# Fitting a minibinder to ThiS, edit by edit

The starting design is an 85-residue minibinder with no reliably predicted position on its target, the sulfur carrier protein ThiS from Aliivibrio. Every structure and binding outcome here comes from calculation, not measurement.

Target sequence: MSDLMSIELNGVSYRVEVTHTLSSFLEYHGIDTQGCAVAISNQIIPRSEWQKRGLSQGESISLFQAIAGG

Starting design: MSMYNFARNTDGKGNIHVLIQDGDKVAAVVRDRKTKTYTVQFYRKISYDDLKPISPVVTLKTREELLERLRSVGLDVPYEELGLN

The two are predicted to dock like this:
């Protein structure tokens, strides 16, 4: 088994493989991201970058409904 | 009364995130509870749920600096409407 790390999503802790990216983490756990924004370390991660954004031990992910385009 | 759309969340470290949207322009503001600072970055909405950064990240120390930064891009938001405590 690959090495594991602890990742928080909206305050809920997950033990996941260190090879996960933001996109694979969300997909693996079946998280509905439609209309959502993601922030890590006080910065929004553009959706186009989710598939290349690696995750690190102890990172806290904030997923929240993005502003609807009126 | 604000004419802007807002989205807010508190992350696992207790920092408050708010997005302020005016058309395709989005300001992302984070209130860091521990350091008592504000982090601001502007984005353009490029699709229904995707944002592209259009400014550097700026860290500001006071509410007046935050409001001035927002006003510089046309966002005139009373501090109380940001919900940053």
């Amino acid at each position: 088994m690959s090495d594991l790390m602890s990742i928080e999503l909206n305050g809920v802790s997950y033990r996941v493989e260190v090879t996960h990216t933001l996109s694979s983490f969300l997909e693996y756990h079946g998280i509905d991201t439609q209309g959502c924004a993601v922030a890590i370390s006080n910065q929004i991660i553009p959706r186009s970058e989710w598939q290349k954004r690696g995750l690190s031990q102890g990172e806290s992910i904030s997923l929240f409904q993005a502003i609807a385009g009126g | 009364m604000s004419m802007y759309n807002f989205a807010r969340n508190t992350d696992g470290k207790g920092n408050i995130h708010v997005l302020i949207q005016d058309g395709d322009k989005v300001a992302a503001v984070v209130r860091d509870r521990k350091t008592k600072t504000y982090t601001v970055q502007f984005y353009r909405k490029i699709s229904y749920d995707d944002l592209k950064p259009i400014s550097p990240v700026v860290t500001l120390k006071t509410r007046e600096e935050l409001l001035e930064r927002l006003r510089s891009v046309g966002l005139d938001v009373p501090y109380e409407e940001l919900g940053l405590n």

Each variant is compared with the parent sequence, the best design so far. Edited positions always belong to the binder.

## 1. Positions 21 and 28

Q: What do Q21->F and A28->L do together?

A: The calculation strongly favors them, and this variant becomes the parent sequence. The binder now takes a definite position, with F21 on strand 2 against target A66 and L28 on strand 3 against target Q43 and I44. Added nonpolar surface probably helps, though neither edit can be credited alone.

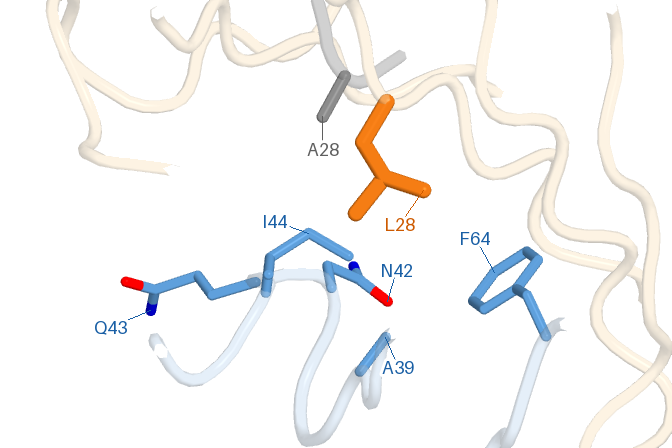
A28->L near target Q43, I44 and F64, with the old side chain gray, the new one orange and target residues blue. The close-ups each come from a single predicted structure, whose polar contacts are dashed; only those that persist from model to model count as bonds in the text.

## 2. Positions 19 and 41

Q: How does L19->E fare with Q41->D?

A: The pair is heavily disfavored. L19, on strand 2, rests against target I44 and F64, while Q41, on strand 4, grazes target N42 and Q43. The variant has no dependable placement. Burying charge beside nonpolar residues may be costly, but either edit could be responsible.

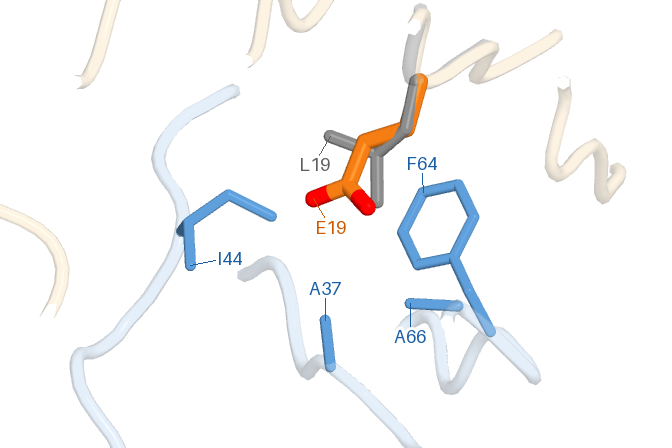
L19->E overlaid on the parent sequence's pose, near target I44 and F64.

## 3. Position 9

Q: What follows from N9->L?

A: The calculation is indifferent, so the parent sequence stays. On strand 1, N9 hydrogen-bonds to target N10 and S62 and touches target F64. Leucine lies against all three, so packing may compensate for the lost bonds.

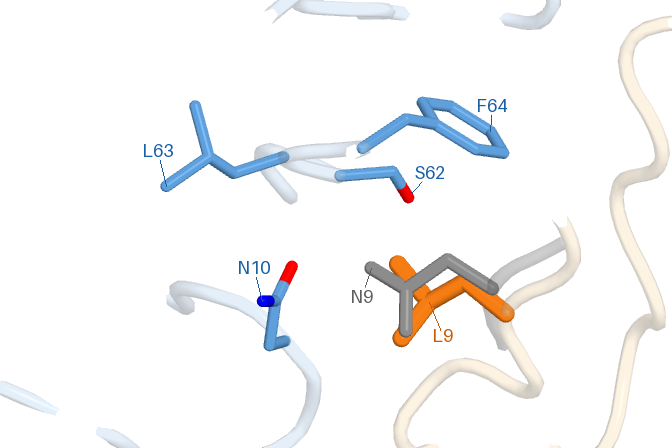
N9->L beside target N10, S62 and F64.

## 4. Position 51

Q: What is the effect of L51->A?

A: This variant is disfavored. Leucine reaches from strand 5 to target I44, whereas alanine only brushes target P46. The shorter side chain likely gives up useful hydrophobic contact.

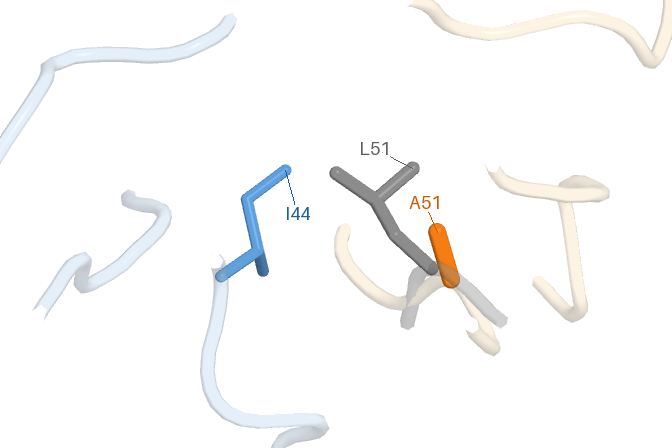
L51->A beside target I44.

## 5. Position 28

Q: How does L28->R compare?

A: Arginine is strongly disfavored. Leucine sits against target Q43 and I44, but with arginine the model cannot place the binder reliably. A long, charged side chain probably fits poorly on this partly nonpolar patch.

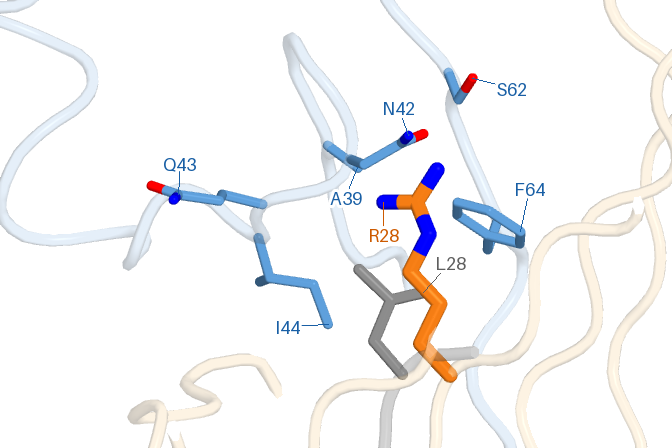
L28->R among target N42, Q43, I44 and F64.

## 6. Positions 43 and 57

Q: What happens with Y43->K plus V57->I?

A: The calculation disfavors them by a wide margin. Y43, on strand 4, contacts target I44 and hydrogen-bonds to its backbone, while loop residue V57 meets target Q43. After the edits, the docking becomes uncertain. Lysine's charge or isoleucine's extra bulk could be the cause.

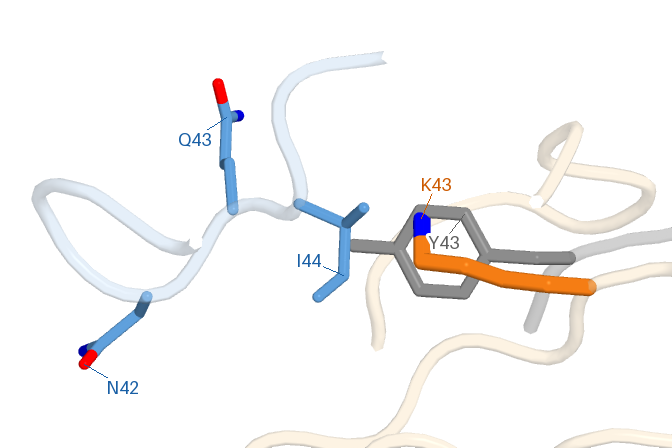
Y43->K near target N42, Q43 and I44.

## 7. Position 49

Q: What does D49->N do?

A: It is disfavored by the calculation. Loop residue D49 forms a salt bridge with target R47. Asparagine still touches that arginine and adds a hydrogen bond to the backbone of target G35, which apparently cannot replace the charge pairing.

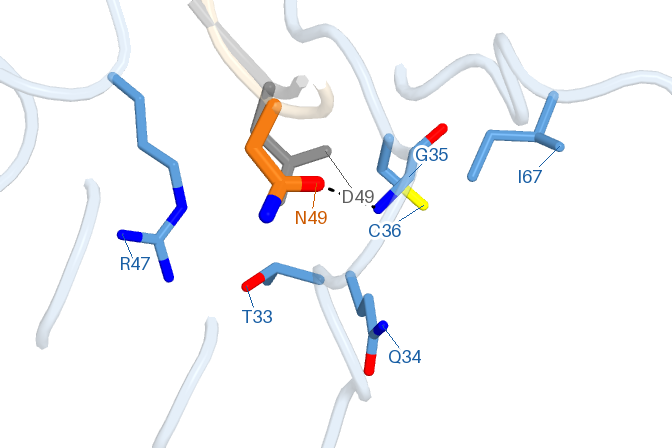
D49->N near target G35 and R47.

## 8. Position 49

Q: What does D49->H do?

A: Histidine is disfavored too. It contacts target Q34, G35 and R47 and hydrogen-bonds to the glycine's backbone, but the salt bridge is gone. Binder N9 also loses its bond to target S62, though the missing charge is the likelier common cause.

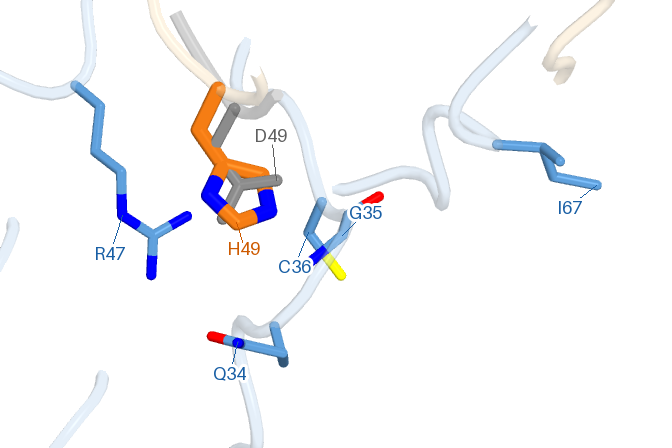
D49->H near target Q34, G35 and R47.

## 9. Position 50

Q: How does D50->V fare?

A: The calculation sharply disfavors it. D50, on strand 5, touches target R47 and hydrogen-bonds to its backbone, while valine makes no consistent contact. Binder L19 also parts from target I44, and F21 shifts from target A66 to I67, so the cost may involve a wider rearrangement.

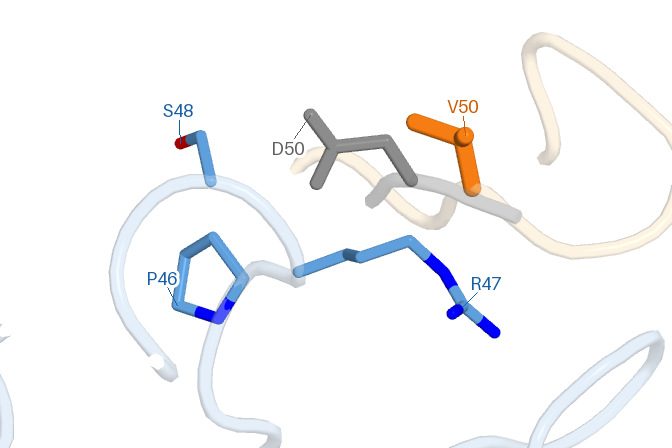
D50->V near target P46, R47 and S48.

## 10. Position 30

Q: What comes of V30->T?

A: Threonine is heavily disfavored. Both residues touch target N42 from strand 3, and the contacts do not explain so large a drop. Replacing a methyl with a hydroxyl may put a polar group where it lacks a partner.

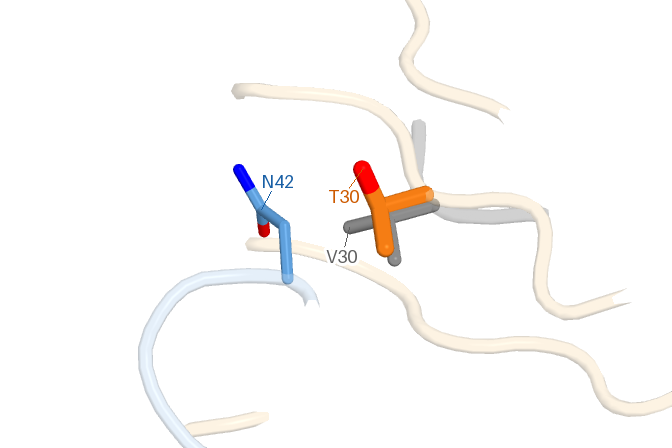
V30->T beside target N42.

## 11. Position 51

Q: How does L51->G compare?

A: It is strongly disfavored. Glycine has no side chain to replace leucine's contact with target I44, and no convincing complex emerges. The penalty exceeds alanine's, perhaps because glycine also loosens the strand.

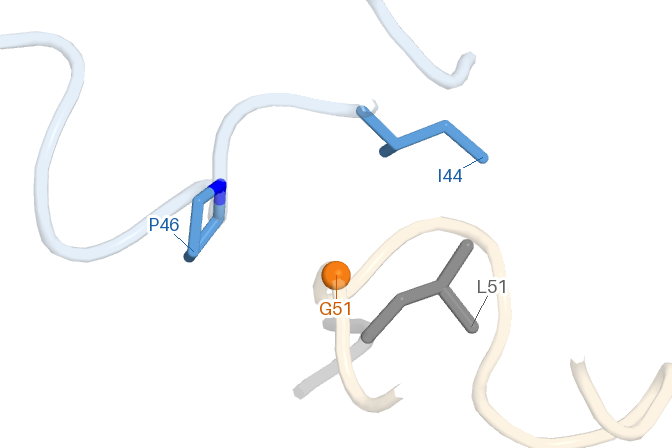
L51->G near target I44 and P46.

## 12. Position 41

Q: What happens with Q41->L?

A: The calculation disfavors it by a large margin. Glutamine only skims target N42 and Q43, yet leucine leaves the binder's position unresolved. Such light contacts explain little, though the polar amide may suit these neighbors.

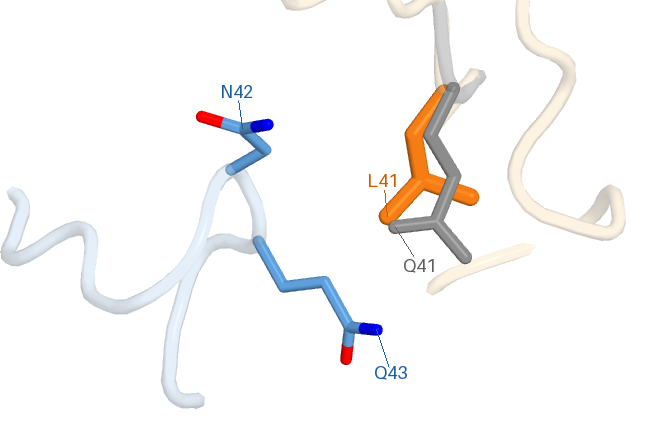
Q41->L beside target N42 and Q43.

## 13. Position 49

Q: What does D49->E do?

A: Glutamate is neither favored nor disfavored, and the parent sequence keeps D49. The longer side chain preserves the salt bridge to target R47 and adds a hydrogen bond to the backbone of target G35. Alongside asparagine and histidine, this suggests that negative charge matters more than exact length.

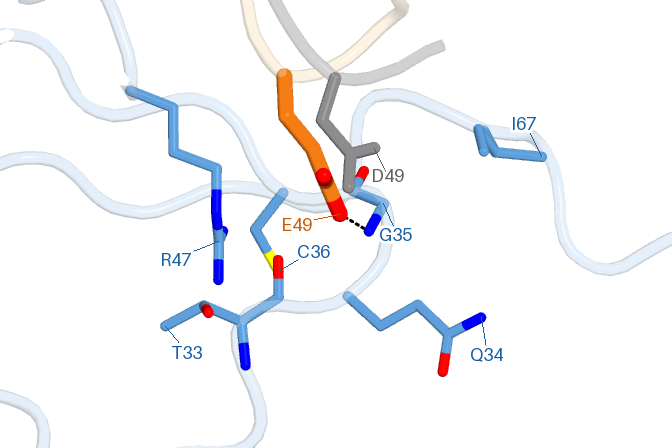
D49->E near target G35 and R47.

## 14. Position 43

Q: What is the effect of Y43->I?

A: Isoleucine is favored and joins the parent sequence. It stays against target I44 without tyrosine's hydrogen bond to that residue's backbone. Binder Q41 now bonds there and leans on target Q43, while binder P53 reaches target I44. A smaller nonpolar side chain may let its neighbors settle closer.

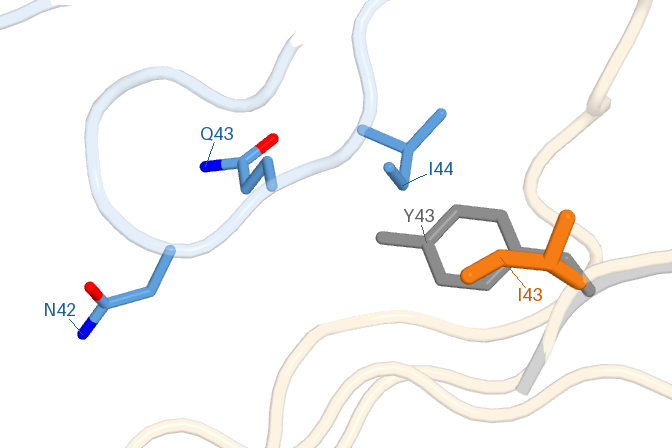
Y43->I near target N42, Q43 and I44.

## 15. Positions 19 and 41

Q: How does L19->A fare with Q41->S?

A: Together they are strongly disfavored. In the parent sequence, L19 spans target I44 and F64, and Q41 meets target Q43 and the I44 backbone. The variant lacks a trustworthy pose. Both replacements may be too short, although their effects cannot be separated.

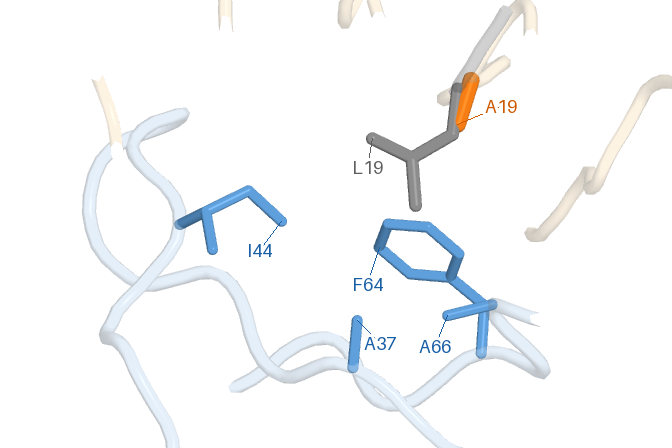
L19->A near target A37, I44, F64 and A66.

## 16. Position 8

Q: What follows from R8->Q?

A: The calculation favors glutamine, and the edit is carried forward. Both side chains, on strand 1, make only glancing contact with target F64, so the benefit seems indirect. Binder N9 gains a hydrogen bond to the backbone of target L63, the backbone of binder G12 bonds to target E8, and F21 moves from target A66 to I67.

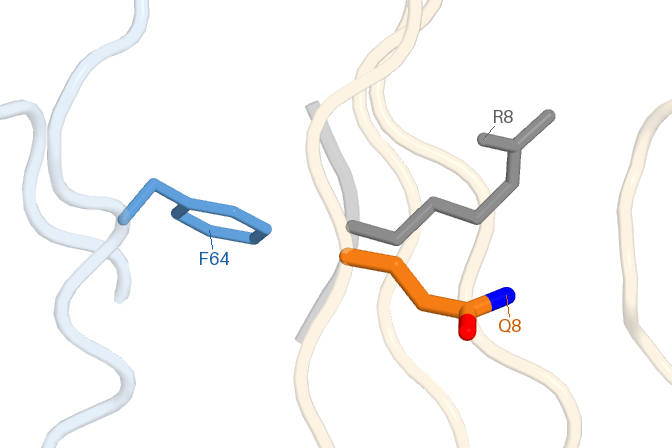
R8->Q beside target F64.

## The resulting design

The best design carries R8->Q, Q21->F, A28->L and Y43->I. It is strongly favored over the start, and its interface is confidently predicted.

Final sequence: MSMYNFAQNTDGKGNIHVLIFDGDKVALVVRDRKTKTYTVQFIRKISYDDLKPISPVVTLKTREELLERLRSVGLDVPYEELGLN

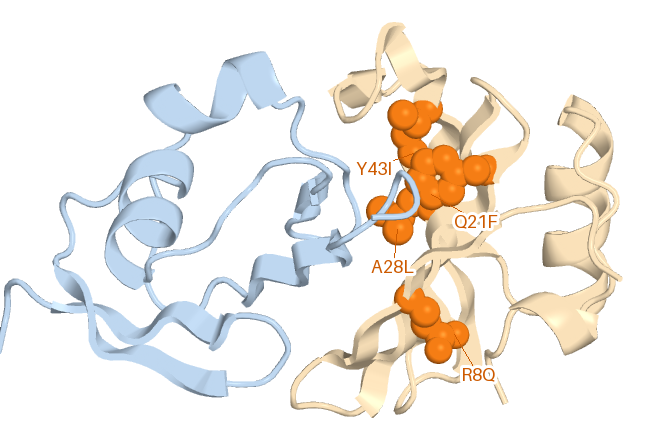
The whole final complex, with the target pale blue, the binder pale orange and side chains that differ from the start as orange spheres.

## What ThiS wants from a binder

The predictions favor strands that present nonpolar side chains to target I44 and F64. Binder L19 touches both, I43, L51 and P53 gather around the isoleucine, and L28 meets the phenylalanine. Nearby, F21 covers target I67. Position 51 appears to need leucine's reach, while position 43 does better with isoleucine than tyrosine.

Around this patch, the calculation prefers specific polar partners: aspartate or glutamate at binder position 49 for target R47, aspartate over valine at 50, and glutamine at 41, which bonds to the backbone of target I44. Position 9 accepts either asparagine or leucine.

The predictions argue against arginine at binder position 28, threonine at 30, leucine at 41, loss of the negative charge at 49 and small residues at 51. Charging or shortening L19 and placing lysine at 43 also look unfavorable, though that evidence comes only from paired edits.